# Fitting a nanobody to the MreC beta-barrel

The surface this nanobody covered combined an exposed strand edge, a patch of leucine and phenylalanine side chains, and loops dotted with charges. It belonged to the target, a protein from Candidatus Adlerbacteria containing the beta-barrel core domain of the rod shape-determining protein MreC.

Target sequence: MLAAVLMRPPAIPYDTLLIDAGVKDGIAEGDLVYAGGSLLIGKISAAGGRDARVMLFSAPEGSLELTLIPSASPASGIPVSVTGEGGGSFTAEVPAGSMAAAGDYLKLPGIDDSVVARVARVERHEDGTARLHAHLPINPFELRYVEVWK

Starting nanobody: QVQLVESGGGLVQAGGSLRLSCAASGNISSIKIMGWYRQTPGSQRELVATIYSRPGGRAGNTNYVDSVKGRFTISGDNAKNTVYLQMSSLKPEDTAVYYCNLVNFDDDGPSIYAYWGQGTQVTVSS

In silico complex, binder last:
């Protein structure tokens, strides 16, 4: 279901959108919210009669268990624990020897079409572990439409 | 905490069929993804099939790895938090430990949690 974004940061708290669909349109709390066809951005956190709030998965203190898809070896997804940093930003720690690189996708486990973030930078530590810095591949503050999965 | 209980594995001849089951219990969110992965010694776990579940009981999207399309079918019973994998036309290369997976979307916050079963052995003999 396609819905228009009514309000977005900074006009409302970061990691929140207001959309023009609600309970009367079949929206329920927990419904998944997509942008650009395959980008999973968040879920419905509160539903009014004709509007709803979306909580983005980048919201601070969020812990997301996702799969890193290395571009060099796409069949070899790596489970990672990802932390929301706000504003469409995420970090993750990966073990030594991981093939993570800038441009790699972070996806829901088992769904190739549900991209959560894309790695922007890999910060390697002396012990071979690395910190990934990732973002939504779109600017959530510029979204005009979203798709709510029912 | 979520617990996953797998069943239905075993030894079967090539061309045969098996049905795997995975029952989830505990704090299970109303929206979730359940599915099956498999692993052979010395390899990473490979996706086999997943199913998306949502309020209202209608089955959501399914996803399959190419090597099992047309042979394996995933289905779910939302009332029991249970998924099934019907495996048909089994081949020796399907021999693996099969793991159930559940992805929970936290009801009250932005978190996404993943849980794994202990695995069940499927062995397909020539």
């Amino acid at each position: 279901m396609l819905a228009a974004v009514l309000m977005r940061p900074p006009a409302i708290p970061y990691d929140t959108l207001l959309i023009d669909a609600g309970v009367k349109d079949g929206i329920a709390e927990g419904d998944l919210v997509y942008a650009g066809g395959s980008l999973l951005i968040g879920k419905i956190s509160a539903a009014g009669g004709r509007d709803a709030r979306v909580m983005l998965f980048s919201a601070p203190e969020g812990s997301l268990e996702l799969t890193l898809i290395p571009s060099a070896s796409p069949a070899s997804g790596i489970p990672v624990s990802v932390t929301g940093e706000g504003g469409g930003s995420f970090t993750a720690e990966v073990p030594a020897g991981s093939m993570a690189a800038a441009g790699d996708y972070l996806k829901l486990p088992g769904i190739d079409d549900s991209v959560v973030a894309r790695v922007a930078r890999v910060e390697r530590h002396e012990d071979g572990t690395a910190r990934l810095h990732a973002h939504l591949p779109i600017n959530p503050f510029e979204l005009r439409y979203v798709e709510v999965w029912k | 905490q979520v617990q996953l209980v797998e069943s239905g594995g075993g030894l079967v001849q090539a061309g045969g069929s098996l049905r795997l089951s995975c029952a989830a219990s505990g704090n299970i969110s109303s929206i979730k993804i359940m599915g099956w992965y498999r692993q052979t010694p010395g390899s990473q776990r490979e996706l086999v099939a997943t199913i998306y579940s949502r309020p209202g009981g209608r089955a959501g999207n399914t996803n399959y790895v190419d090597s099992v399309k047309g042979r394996f079918t995933i289905s779910g019973d939302n009332a029991k938090n249970t998924v099934y994998l019907q495996m048909s036309s089994l081949k020796p290369e399907d021999t693996a430990v099969y793991y159930c997976n559940l992805v929970n979307f936290d009801d009250d916050g932005p978190s996404i949690y993943a849980y794994w079963g202990q695995g069940t052995q499927v062995t397909v003999s020539s």

Every structure and binding outcome here was computed, not measured. Numbering runs sequentially along each chain and follows no antibody scheme.

Initially, the binder's CDR3 loop paired with the target strand at Ser63 and Glu65 and covered target Phe57. CDR2 lay near target Trp149 and Lys150, while the framework met target Gly110. A script made each set of changes to the best binder so far, called the reference.

## Design 1: Arg54Gly, Gly57Asp, Asp106Glu

These changes made essentially no difference to predicted complex formation. Binder position 54 lost its contact with target Lys150, but the new Asp57 formed a backbone hydrogen bond there. Binder Glu106 kept the backbone bond to target Lys43. The pose shifted, and gains and losses may have cancelled. The reference stayed.

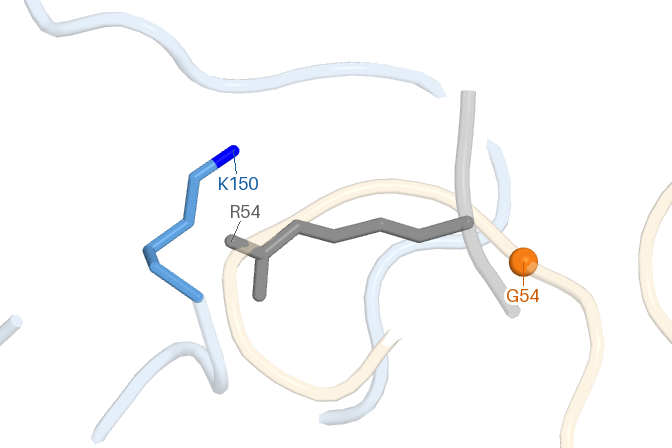
Arg54Gly beside target Lys150, with the old side chain gray, the new residue orange and the target blue. The close-ups each come from a single predicted structure, whose polar contacts are dashed; the description keeps to bonds found in a majority of the models.

## Design 2: Asp107Val, Ser111Tyr, Ile112Tyr

Placed in the reference, this trio shifted predicted binding sharply for the worse. No reliable pose emerged. Binder Ile112 had rested against target Phe57, Leu64 and Leu108, and binder Ser111 had hydrogen-bonded to target Ser63. Two bulky tyrosines may have disrupted the strand pairing.

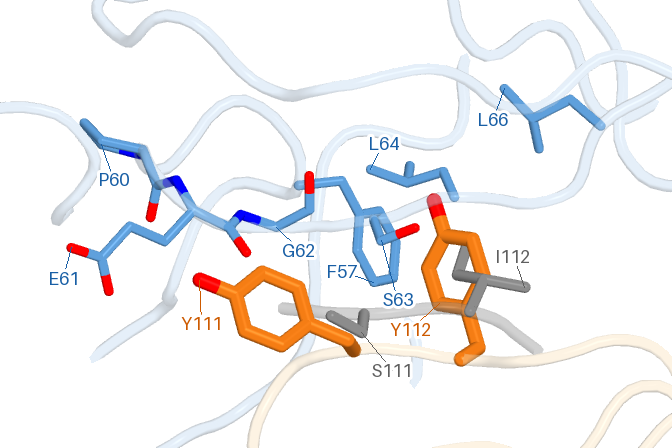
Ile112Tyr and Ser111Tyr overlaid on the reference pose, near target Phe57, Ser63 and Leu64.

## Design 3: Arg54Ser, Pro110Lys, Tyr113Thr

The prediction marked these changes as strongly affinity-reducing. The binder could not be placed with confidence. Its Pro110 had nestled among target Met55, Phe57, Ala59 and Gly62, a nonpolar setting that probably disfavored lysine, though the other changes could have contributed.

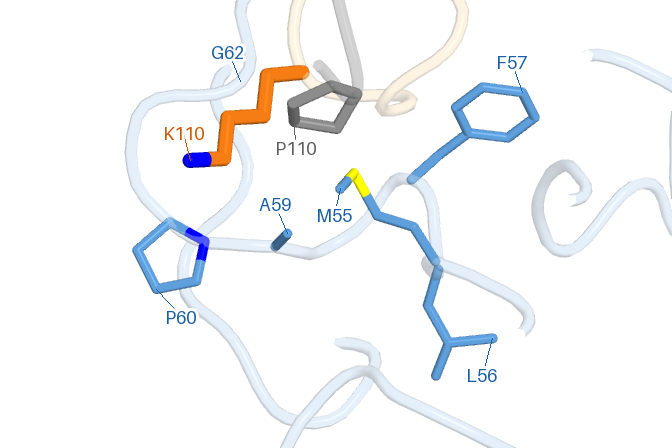
Pro110Lys overlaid on the reference pose, near target Met55, Phe57 and Ala59.

## Design 4: Tyr52Arg, Asp106Leu, Ile112Lys

This variant's modelled grip loosened greatly, leaving its position uncertain. Binder Tyr52 had touched target Leu32 and Trp149, while binder Ile112 had covered the hydrophobic patch. Burying positive charges in those places was probably costly.

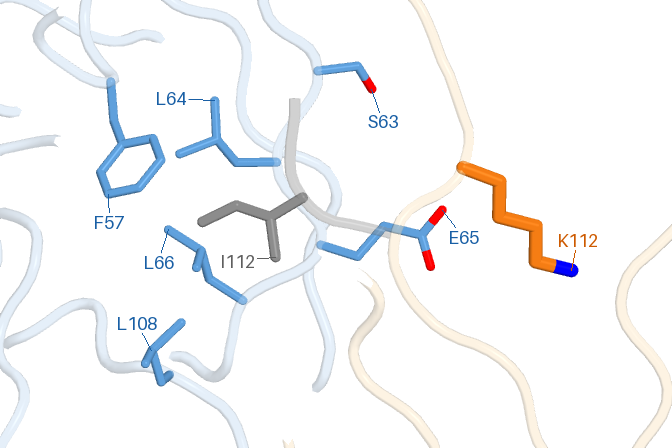
Ile112Lys overlaid on the reference pose, near target Phe57, Leu64 and Leu108.

## Design 5: Ile31Tyr, Arg54Tyr

The predicted consequence of this pair was a loss of binding. Binder position 31 still touched target Gly30, but position 54 left target Lys150 and only grazed Trp149. Binder Tyr52 also traded target Leu32 for Ile111, so the new rings may have unsettled nearby packing.

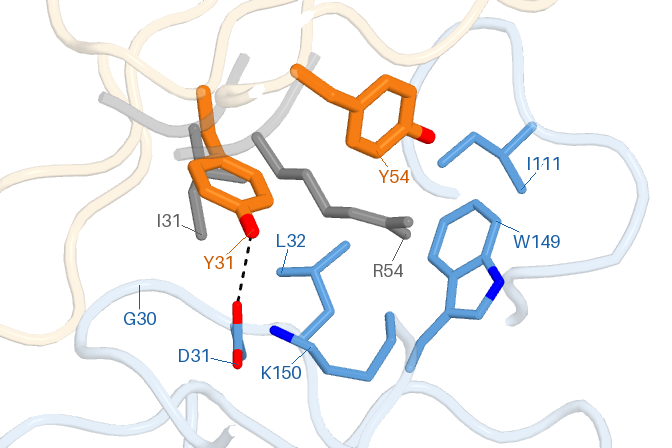
Arg54Tyr and Ile31Tyr near target Gly30, Trp149 and Lys150.

## Design 6: Phe105Lys, Ser111Asn, Ala114Lys

Introduced into the reference, these changes made computed binding far less favorable, with no dependable pose. Binder Phe105 had lain against target Leu32, Phe57 and Leu108, where lysine was a doubtful substitute. Any attraction between binder Lys114 and target Glu65 apparently failed to compensate.

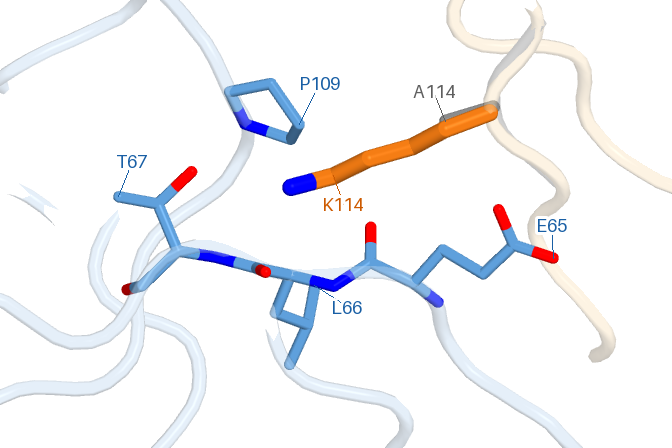
Ala114Lys overlaid on the reference pose, near target Glu65 and Pro109.

## Design 7: Phe105Tyr, Asp107Asn

This pair was predicted to reduce affinity. Binder Tyr105 kept target Leu32 and Phe57 but lost Leu108, and binder Ala114 lost its backbone bond to target Glu65. Binder position 107 skimmed target Lys43 before and after, making the added hydroxyl among hydrophobic neighbors the likelier cause.

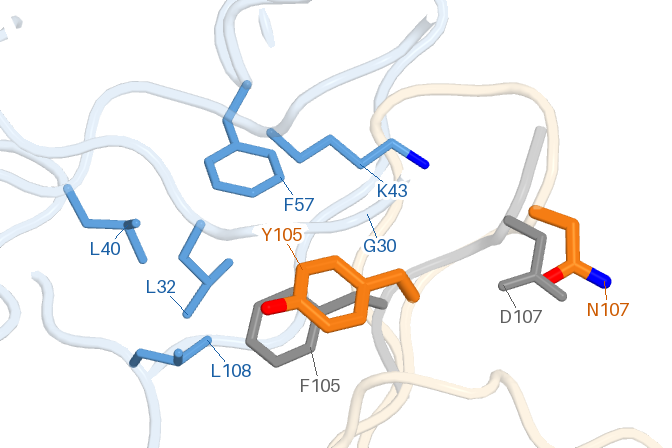
Phe105Tyr and Asp107Asn near target Leu32, Lys43, Phe57 and Leu108.

## Design 8: Tyr52Phe, Arg54Lys, Asn101Asp

With these changes, the predicted grip loosened. Binder Lys54 gained a salt bridge to target Asp31 and a hydrogen bond to the target's Trp149 backbone. However, binder Phe52 lost that tryptophan, and binder Asp101 gave up a faint contact with target Pro109. The new polar bonds apparently did not cover the costs.

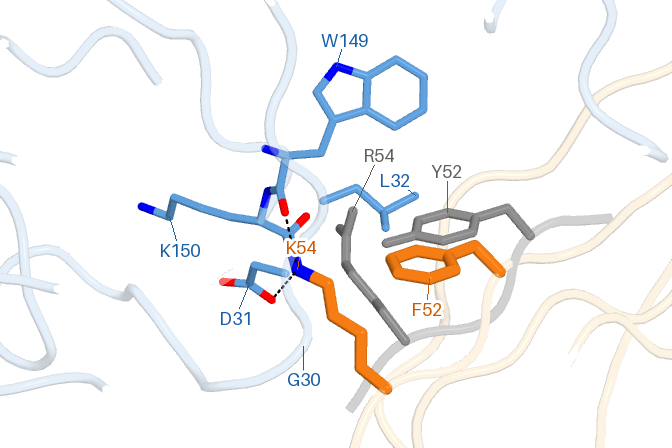
Arg54Lys and Tyr52Phe near target Asp31, Leu32 and Trp149.

## Design 9: Tyr52Ser, Phe105Tyr, Asp108Tyr

These changes brought a large loss in predicted complex formation and no trustworthy pose. Binder Tyr52 and Phe105 had both leaned on target Leu32. Removing one ring while making the other more polar plausibly undermined that packing.

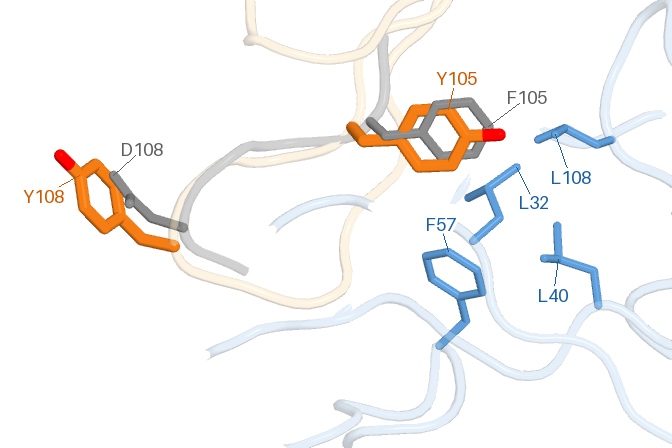
Phe105Tyr and Asp108Tyr with target Leu32, Phe57 and Leu108.

## Design 10: Ile33Phe, Asn101Val, Gly109Tyr

Added to the reference, this set pushed expected binding steeply down, and the pose was unresolved. Binder Ile33 had touched target Ile111, and the backbone of binder Gly109 had bonded to target Lys43. Glycine permits turns that other residues resist, so tyrosine may have distorted the loop.

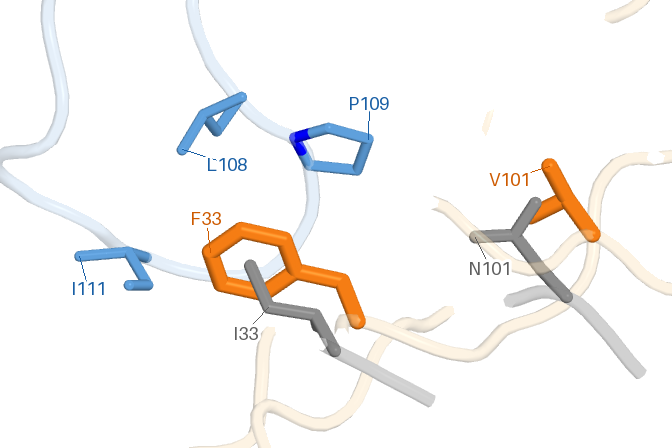
Ile33Phe and Asn101Val with target Leu108, Pro109 and Ile111.

## Design 11: Tyr52Trp, Gly109Tyr

This pair registered as severely affinity-reducing in the prediction, again without a convincing pose. The repeat strengthened suspicion of Gly109Tyr, although a larger ring at binder position 52 could also have crowded target Leu32 and Trp149.

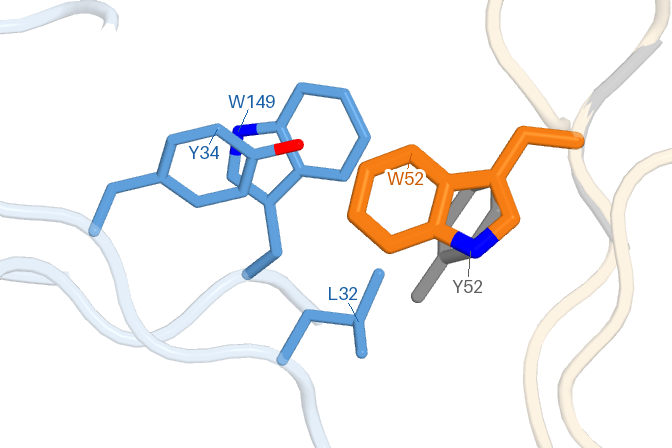
Tyr52Trp overlaid on the reference pose, near target Leu32, Tyr34 and Trp149.

## Design 12: Gly56Ser, Asn104Gln

This variant's modelled grip neither tightened nor loosened appreciably. Neither position held a lasting target contact before or after, which probably explained the tolerance. The starting nanobody remained the reference.

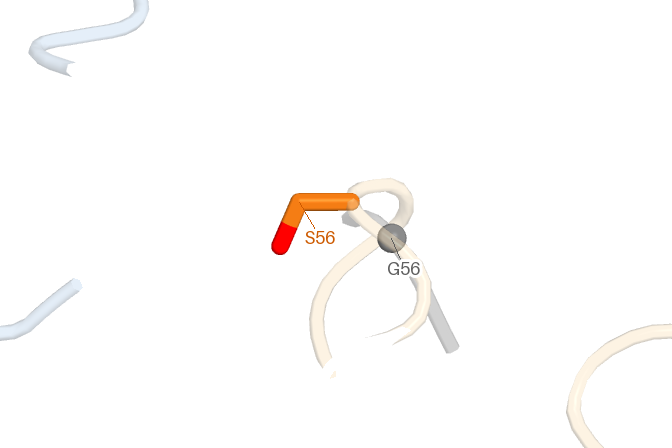
Gly56Ser, with no target residue near enough to draw.

## Design 13: Gly57Pro, Ala114Asn

These changes produced a large gain in predicted complex formation, and the design became the reference. The direct contacts did not explain it: binder position 57 still had no stable target partner, and position 114 kept its packing and backbone bond with target Glu65.

Elsewhere, binder Arg58 gained a salt bridge to target Asp31, and binder Ile33 reached target Leu108, as it had without overall benefit in designs 1 and 7. Proline may have stiffened CDR2 and positioned its arginine, but neither change was tested alone.

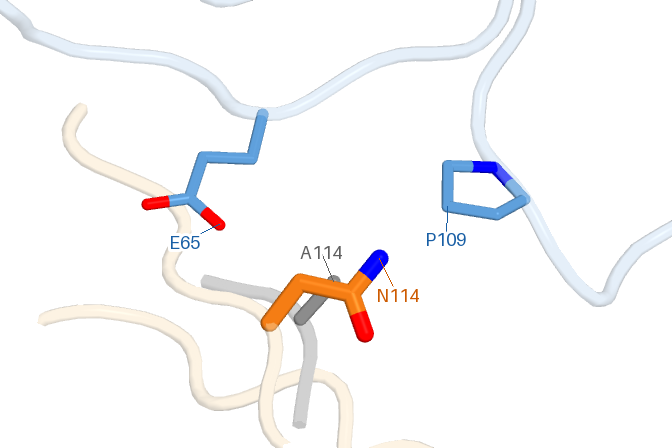
Ala114Asn near target Glu65 and Pro109.

## Design 14: Asp108Pro, Pro110Ile, Asn114Ser

Placed in the new reference, these changes shifted predicted binding favorably, and all were carried forward. Binder Ile110 kept target Met55 and Phe57 while exchanging Ala59 for Lys43 and Leu56, suggesting that a branched hydrophobic side chain fitted well. Binder Ser114 retained target Glu65, and binder position 108 lost a glancing contact with target Met55.

The gain came despite binder Ile112 losing target Leu108 and binder Asp107 approaching the similarly charged target Glu29.

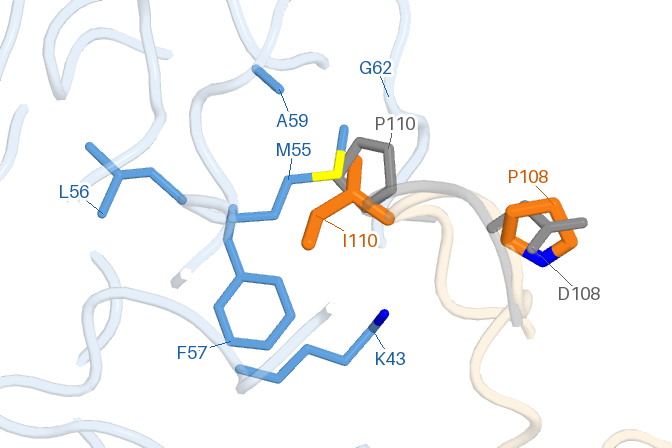
Pro110Ile and Asp108Pro near target Lys43, Met55, Leu56 and Phe57.

## Design 15: Arg54Lys, Ser111Gln, Ile112Phe

The computed verdict on this trio was much lower affinity, with no secure pose. In the reference, binder Arg54 formed a salt bridge with target Asp31, as lysine had in design 8. The likelier trouble was extra bulk along the paired strand, where binder Ile112 had fitted against target Phe57 and Leu64.

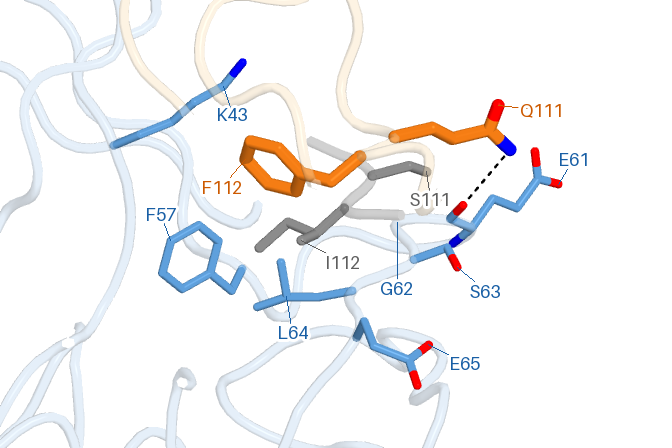
Ile112Phe and Ser111Gln with target Phe57, Ser63, Leu64 and Glu65.

## Design 16: Tyr52Ser, Arg58Leu, Ser114Gly

This variant's predicted grip slackened drastically, and its placement was unreliable. Serine removed the binder ring that had touched target Leu32 and Ile111. Leucine could reproduce neither binder Arg58's salt bridge to target Asp31 nor its hydrogen bond to target Gly26. Glycine may also have loosened the backbone beside target Glu65.

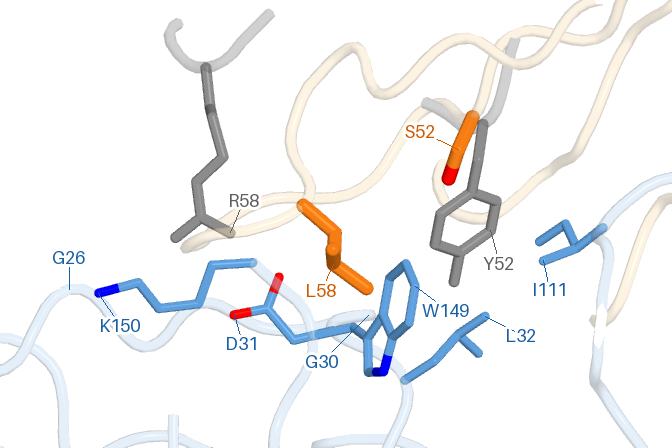
Arg58Leu and Tyr52Ser overlaid on the reference pose, near target Gly26, Asp31 and Leu32.

## Gly57Pro, Asp108Pro, Pro110Ile and Ala114Ser together

Design 14, with these four differences from the start, was the best overall. Its interface was confidently modelled, and its predicted binding far exceeded the starting nanobody's.

Final sequence: QVQLVESGGGLVQAGGSLRLSCAASGNISSIKIMGWYRQTPGSQRELVATIYSRPGPRAGNTNYVDSVKGRFTISGDNAKNTVYLQMSSLKPEDTAVYYCNLVNFDDPGISIYSYWGQGTQVTVSS

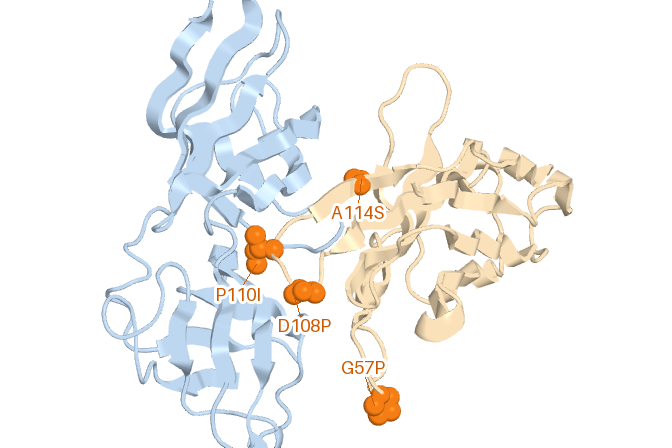
The whole complex, with the target pale blue, the binder pale orange and side chains differing from the start as orange spheres.

Because changes always came in groups, the lessons for single positions are inferences. The predictions favored a hydrophobic CDR3 around target Phe57, with phenylalanine at binder position 105 and isoleucines at 110 and 112. They also favored keeping the bonds to target Lys43, Ser63 and Glu65, with glycine at binder position 109, serine at 111 and a compact residue such as serine or asparagine at 114.

In CDR2, the favored arrangement had Tyr52 against target Leu32, proline at 57, and arginines at 54 and 58 facing target Asp31. Binder Tyr37 and Thr50 held the backbone of target Gly110.

The predictions disfavored designs that put lysine at binder positions 105, 110 or 112, tyrosine at 105 or 109, or an aromatic ring at 112, as well as every design that enlarged binder Ser111 or replaced binder Tyr52.